Researcher: An arginine on a strand of our target, SpaI from Bacillus subtilis, sits between glutamates of the starting nanobody. Both chains are numbered sequentially, so antibody numbering schemes don't apply.

The target sequence: GSTMHFTDDNENDTSETMESLIDKGKLDQVVYDDQLYHLKEKVDEDKKGKVIGAIGQTFFVDGDGKRWSEEELKEPYISNNPDEIREKKPLRYGKVYSTNEDSDAKDEIIVEFNREYYRAVLIKNEKE

The starting nanobody: EVQLLESGGGLVQPGGSLRLSCAASGRTFSTISKAWFRQAPGKERELVSEIFSWGYIMYADSVKGRFTISRDNSKNTLYLQMNSLKPEDTAVYYCNAELRDGGIIDYYWGQGTLVTVSS

Folding the sequences together gives this model.
């Protein structure tokens, strides 16, 4: 008889989203170009190379860990209600850069986060 | 491109008031937030207050109840009303604008205006 096999594995691609990472409290990780990166140390501006893309999203998180979108914050009830004024800290994900040493490698990138630059290292799927 | 110009700094006695202004010119349609930051000598720059395009406002704990951020969209001007000033409010105050264009975040800074609170 015939056997049908499906190869459906994009070994290094992730189905993770920025929203899910934030909801899980994994604020030291980002999704870029369908891949997961671990944010490491802050770096000086001279470590970045060329712009290679952007995450380009801003989220807000309150003291209880609840994530708020810009759309939710635009609602008049939220913006004008004292009980809903609880501080919501922005998580600003901006441009993504290559490193200044290897503009073509994707294992290490620079991510702009909250007005600062961070080195970010690709998280590879290691176990099958 | 956005250009930001602060004004209104000066010398004031403790307990006094000042109103800072930040005039913006250039492409302002995509402005997402405007903010006041300050930097005292020998200290790191810190957020004082931020207003988002949809009206959400944040204040640093040290200025809540004393400072009020506001804007006049018809003049593209951001304001900071500073009341009950204290010596620890002495700093250079900077205007900042956050713009988003096609998923790209750009930040623009003014040159700063000095506020000195001294008896």
């Amino acid at each position: 008889g015939s056997t049908m096999h499906f190869t459906d594995d994009n070994e290094n691609d992730t189905s993770e989203t920025m929203e899910s990472l934030i909801d899980k409290g994994k604020l030291d990780q980002v999704v870029y170009d369908d891949q997961l990166y671990h944010l490491k140390e802050k770096v000086d501006e001279d470590k970045k190379g060329k712009v290679i893309g952007a995450i380009g999203q801003t989220f807000f998180v309150d003291g209880d860990g609840k994530r708020w979108s810009e759309e939710e914050l635009k609602e008049p009830y939220i913006s004008n209600n004292p009980d809903e004024i609880r501080e919501k800290k922005p998580l600003r994900y901006g441009k993504v850069y290559s490193t200044n040493e290897d503009s073509d490698a994707k294992d290490e990138i620079i991510v702009e986060f909250n007005r600062e630059y961070y080195r970010a290292v690709l998280i590879k799927n290691e176990k099958e | 491109e956005v250009q930001l110009l602060e004004s209104g700094g000066g010398l004031v006695q403790p307990g006094g008031s000042l109103r800072l202004s930040c005039a913006a010119s250039g492409r302002t349609f995509s402005t997402i937030s405007k903010a006041w930051f300050r930097q005292a000598p020998g200290k790191e720059r810190e957020l004082v207050s931020e207003i988002f395009s949809w009206g959400y406002i944040m204040y640093a704990d040290s200025v809540k109840g004393r400072f009020t951020i506001s804007r006049d969209n018809s003049k593209n001007t951001l304001y900071l009303q500073m009341n009950s000033l204290k010596p620890e409010d002495t700093a250079v105050y900077y205007c900042n604008a956050e713009l988003r264009d096609g998923g790209i975040i750009d930040y623009y800074w003014g040159q700063g205006t000095l506020v000195t609170v001294s008896s």

Modeller: That arginine is the target's R92. The site also includes R115 in a loop, F60 on a strand, and E70, L73 and K74 in a helical region. All the structures and binding effects here are computed, and however believable, none is a measurement.

Researcher: Is predicted binding to the target worse or better with E50A, in the binder's CDR2?

Modeller: Much worse. E50 forms salt bridges with the target's R92 and R115, and with alanine there is no reliable pose. Presumably those arginines need a negative partner, and a methyl group supplies neither the charge nor the reach. The starting design remains the current lead.

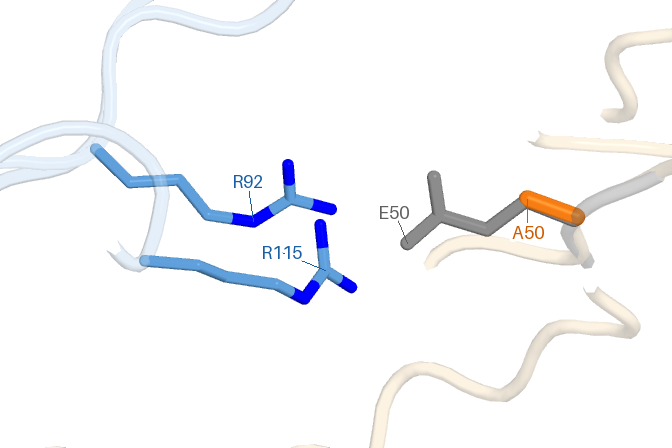
E50A laid onto the earlier pose near target R92 and R115, with the old side chain gray, the new one orange and target residues blue. Each close-up shows one of several predicted models, with close polar atoms joined by dashes; the text follows the consensus of the predictions, so the two can differ.

Researcher: What does E98Q, in CDR3, do to the modelled strength of the complex?

Modeller: Weakens it greatly. E98 is salt-bridged to the target's R92, and the variant cannot be placed with confidence. Glutamine keeps nearly the same shape, which suggests that the charge is what matters. E98 stays.

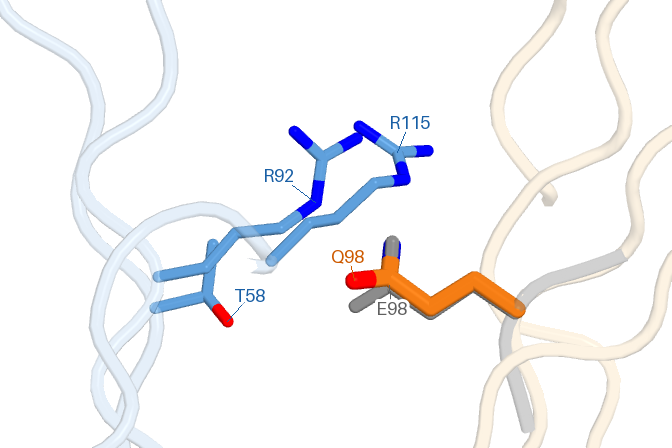
E98Q laid onto the earlier pose, with target T58, R92 and R115.

Researcher: I'd welcome your opinion on whether W54E, in CDR2, pushes the predicted affinity up or down.

Modeller: Down. The tryptophan lies against the target's F60, E70, L73 and K74, while the glutamate variant has no dependable pose. A carboxylate is probably a poor cover for the greasy F60 and L73, and E70 may repel it. The edit is dropped.

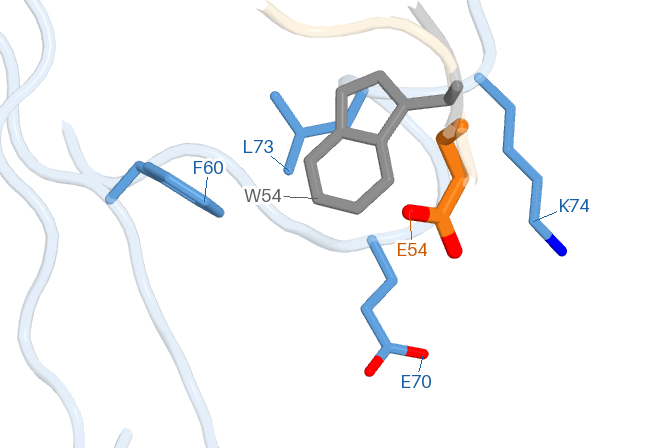
W54E with target F60, E70, L73 and K74.

Researcher: Is binding expected to be worse or better with R100S, in CDR3?

Modeller: Worse. R100 hydrogen-bonds to the target's T58 and pairs with its E70. With serine the binding geometry is uncertain; the side chain is likely too short to reach those partners. The arginine is kept.

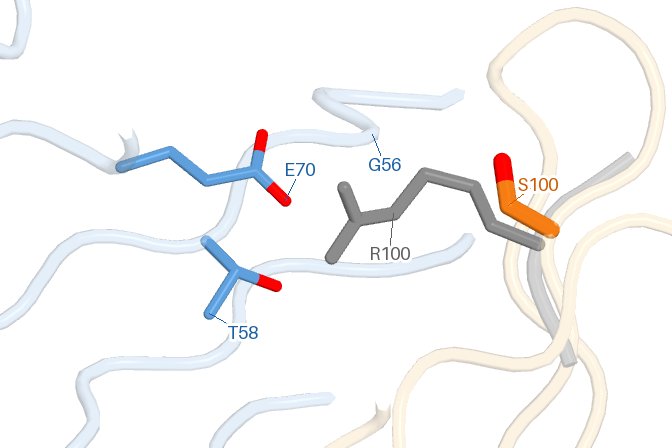
R100S with target G56, T58 and E70.

Researcher: What does R100P do to the computed strength of the complex?

Modeller: Weakens it, again leaving no trustworthy pose. Proline cannot replace the arginine's bonds to target T58 and E70. It might also constrain the loop, but since serine does poorly too, losing the long polar side chain is the simpler explanation. The current lead is unchanged.

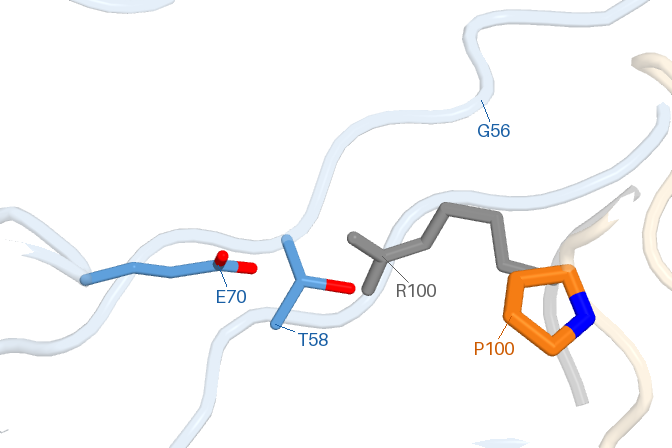
R100P with target G56, T58 and E70.

Researcher: Does I32Y, in CDR1, push the predicted affinity up or down?

Modeller: Up, by a lot. Isoleucine only grazes the target's E70, whereas tyrosine rests against it and forms a hydrogen bond. A longer side chain with a hydroxyl seems well matched to that carboxylate. The binder's Y56 also gains contact with target L73. Its R100 loses the E70 salt bridge and lies near the like-charged R92 of the target, but the gains evidently outweigh that. This variant becomes the current lead.

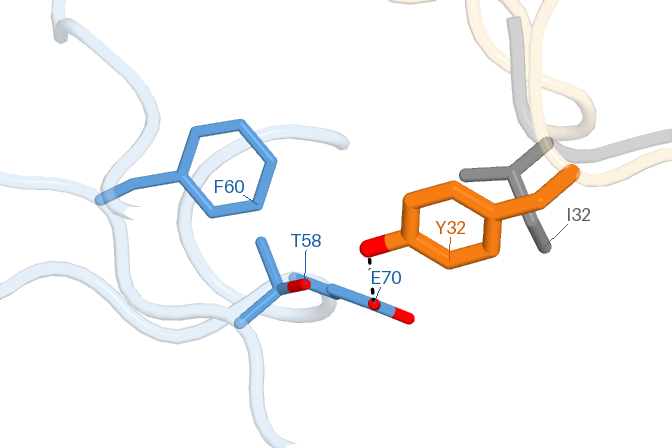
I32Y with target T58, F60 and E70.

Researcher: Is modelled binding worse or better with M58L, in CDR2?

Modeller: Better. Both methionine and leucine sit against the target's E87 and P90, so the contacts don't explain the gain. Possibly the branched, less flexible leucine gives up less freedom in settling against the proline. M58L joins I32Y in the current lead.

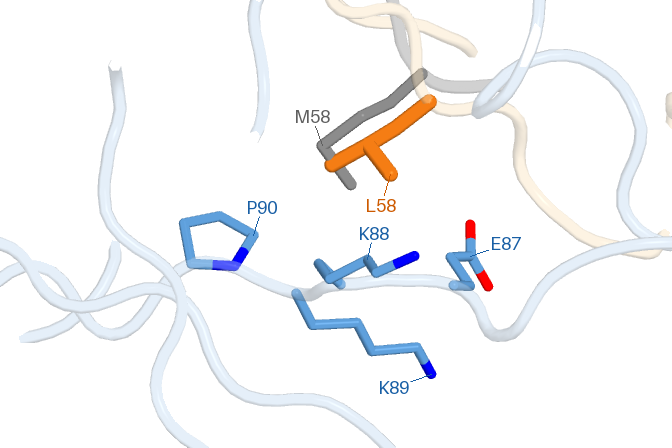
M58L with target E87, K88, K89 and P90.

Researcher: What is W54F predicted to do to the strength of the complex?

Modeller: Nothing notable. Phenylalanine covers the same target residues, F60, E70, L73 and K74. It gives up the hydrogen bond that tryptophan makes to the L73 backbone in the current lead, apparently at little cost. Aromatic packing looks like the main job here. With no clear gain, W54 stays.

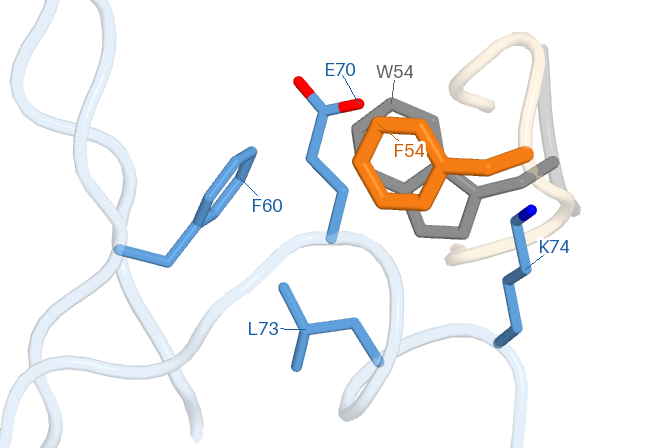
W54F with target F60, E70, L73 and K74.

Researcher: In your view, does Y107G, in CDR3, move the computed affinity up or down?

Modeller: Sharply down. The tyrosine leans on the target's E112 and R115, and glycine makes no lasting contact. Although the binder's E98 now touches R115, its Y32 loses hold of target E70 and its Y56 leaves target L73. Those distant losses suggest that the ring helps seat the whole nanobody, though glycine could also loosen the loop. Y107 is retained.

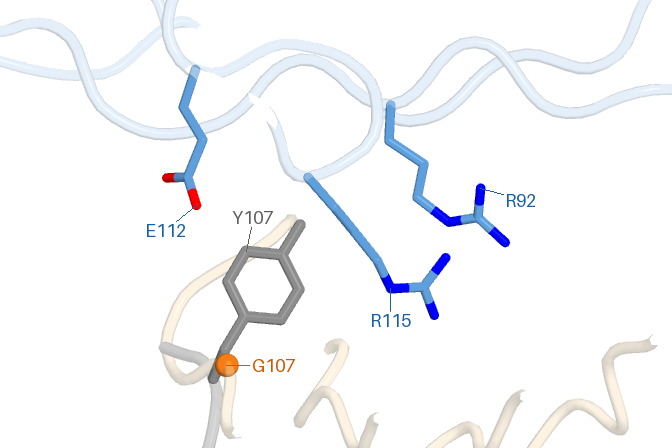
Y107G with target R92, E112 and R115.

Researcher: Is predicted binding worse or better with I105F, also in CDR3?

Modeller: Better. Isoleucine only brushes the target's T58, Y93, G94, K95 and E112. Phenylalanine settles onto G56, Q57 and G94, and its backbone hydrogen-bonds to K95. Glycines leave a strand's backbone exposed, which plausibly suits a flat ring.

Elsewhere, the binder's S33 gains a hydrogen bond to target R92, and its R100 regains the salt bridge to E70. The binder's F52 loses contact with R92, and its E98 loses a salt bridge to target R115, so the benefit may partly reflect a wider adjustment. The current lead now carries I32Y, M58L and I105F.

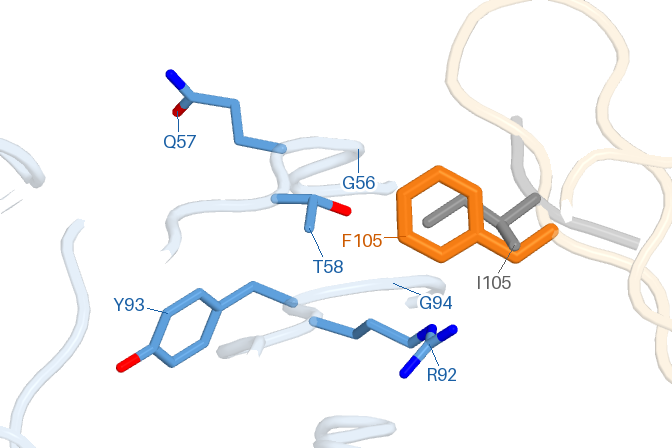
I105F with target G56, Q57, T58, R92, Y93 and G94.

Researcher: On that background, what does W54F do to the modelled strength of the complex?

Modeller: Again, nothing notable. Either ring contacts the target's F60, E70, L73 and K74. The binder's F52 returns to target R92, while its R100 loses the salt bridge to E70. The smaller aromatic seems an adequate substitute, but the current lead keeps tryptophan.

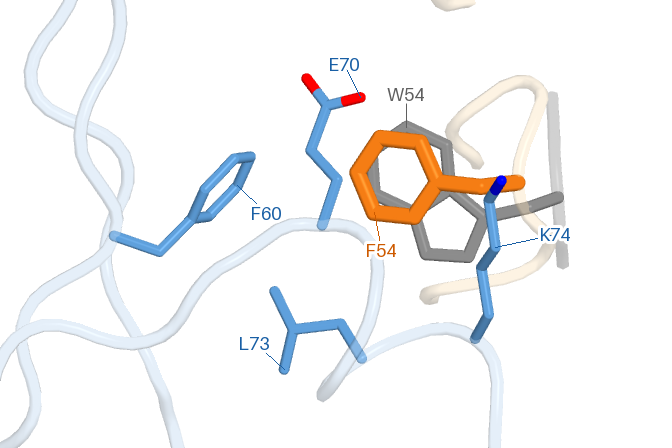
W54F in the design carrying F105, with target F60, E70, L73 and K74.

Researcher: Would you expect S33V, in CDR1, to push affinity up or down?

Modeller: Far down, in the prediction. Serine hydrogen-bonds to the target's R92, while valine has no hydroxyl and hardly reaches it. The binder's F105 picks up contact with R92, but its Y32 loses both the hydrogen bond and the packing with target E70. I infer that a branched, nonpolar group fits badly here and unsettles its neighbour, so the cost may go beyond the serine's own bond. S33 stays.

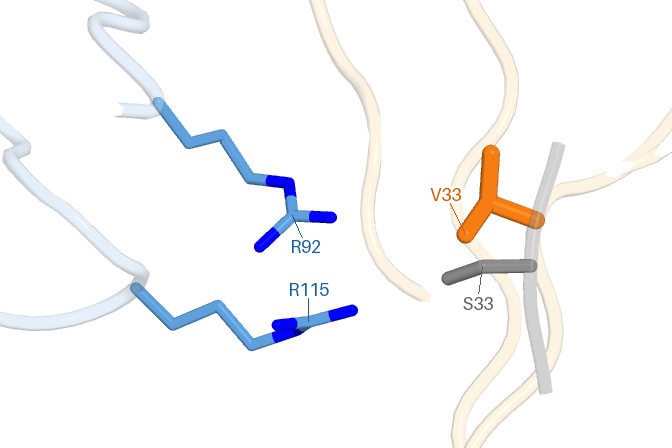
S33V with target R92 and R115.

Researcher: Is computed binding worse or better with I104Y, in CDR3?

Modeller: Neither; it's about the same. Tyrosine turns glancing contact with the target's A54 and K95 into real packing, while the binder's R100 loses its salt bridge to target E70. The changes may cancel, or this spot may contribute little. The edit isn't carried forward.

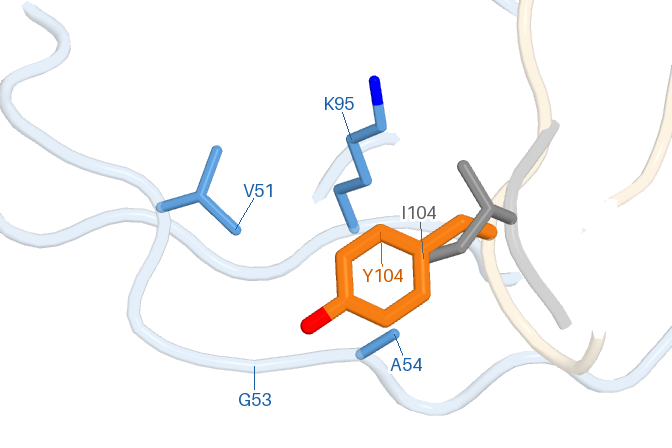
I104Y with target V51, G53, A54 and K95.

Researcher: What does E98R do to the predicted strength of the complex?

Modeller: Weakens it severely. The glutamate both lies along the target's R92 and pairs with its charge, and with arginine no convincing pose emerges. Repulsion is likely, but neutral glutamine is very costly too, so losing the negative charge may be enough. E98 is kept.

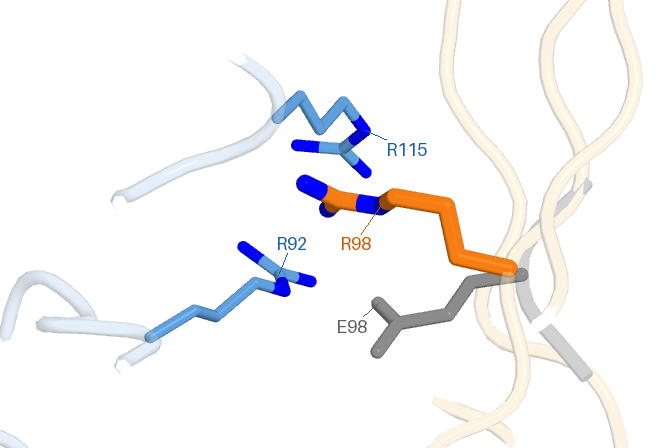
E98R laid onto the earlier pose, with target R92 and R115.

Researcher: I'd like your opinion on whether W54Q sends the modelled affinity up or down.

Modeller: Down. Glutamine hydrogen-bonds to the target's E70 and still touches L73, but no longer covers F60 or K74. The binder's Y32 and I104 gain contact with target T58 and K95 respectively. Against that, its S33 loses the hydrogen bond to target R92, its E98 stops packing there, and its framework E44 loses a salt bridge to target K42. Taken with the glutamate and phenylalanine variants, this suggests that a polar bond cannot make up for a missing ring. The current lead stands.

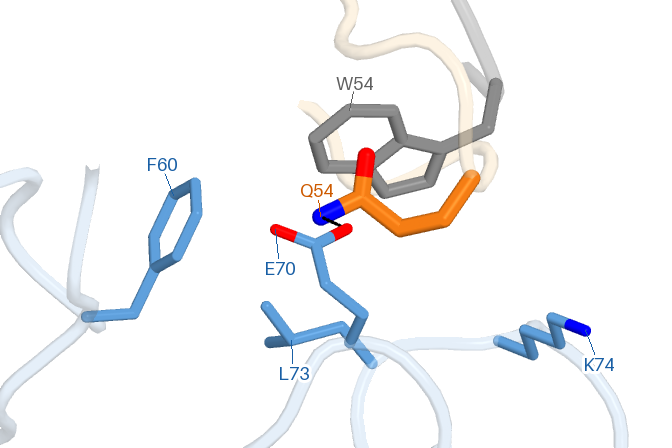
W54Q with target F60, E70, L73 and K74.

Researcher: With the current lead as background, is predicted binding worse or better with R100S?

Modeller: Much worse. Arginine bonds to the target's T58 and E70, despite sitting near the positive R92, and serine holds no persistent contact. The binder's Y32 trades packing on E70 for T58, and its I104 gains target K95, while the bonds from binder S33 to R92 and binder E44 to target K42 disappear. The E70 salt bridge comes and goes in other variants without obvious harm, so the arginine's reach and its bond to T58 may matter more. R100 stays.

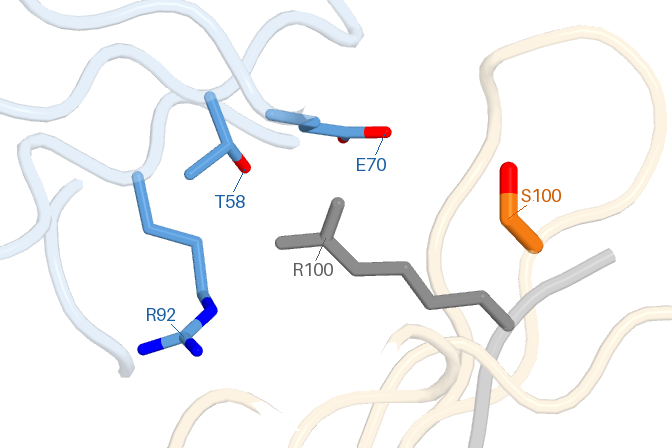
R100S in the design carrying Y32, L58 and F105, with target T58, E70 and R92.

Researcher: Which design comes out best overall?

Modeller: The one combining I32Y, M58L and I105F. It is predicted to bind far better than the starting design, and its modelled interface is confident.

Its sequence: EVQLLESGGGLVQPGGSLRLSCAASGRTFSTYSKAWFRQAPGKERELVSEIFSWGYILYADSVKGRFTISRDNSKNTLYLQMNSLKPEDTAVYYCNAELRDGGIFDYYWGQGTLVTVSS

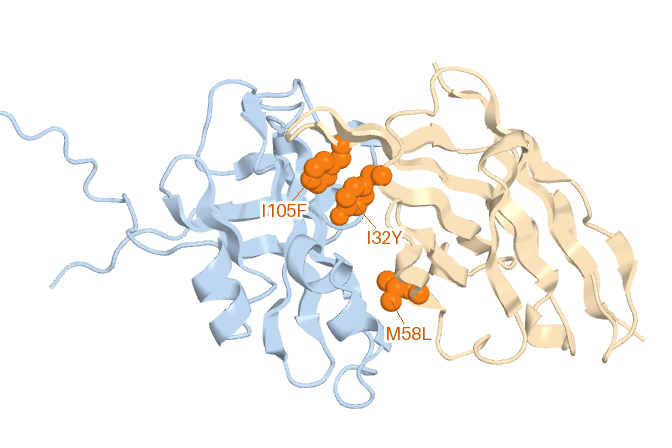
The whole final complex, with the target pale blue, the binder pale orange and the side chains that differ from the start as orange spheres.

Researcher: So what does this target want from a binder?

Modeller: The predictions favor acidic side chains facing its arginines: binder E50 against R92 and R115, and E98 against R92, with the small, polar S33 alongside. The binder's F37, N96 and W109 also contact R115, though no variant tests them.

Around that charged centre, they favor aromatics: tyrosine at binder position 32 for target E70, tryptophan or phenylalanine at 54 for the F60 and L73 patch, phenylalanine at 105 over G56 and G94, and tyrosine at 107 against E112 and R115. Leucine is preferred to methionine at 58, beside target P90, and the long arginine at 100, reaching target T58 and E70, is worth keeping. Position 104 accepts isoleucine or tyrosine.

They argue against removing the charge at binder position 50 or 98, putting valine at 33, swapping the ring at 54 for glutamate or glutamine, and shortening the side chain at 100 or 107.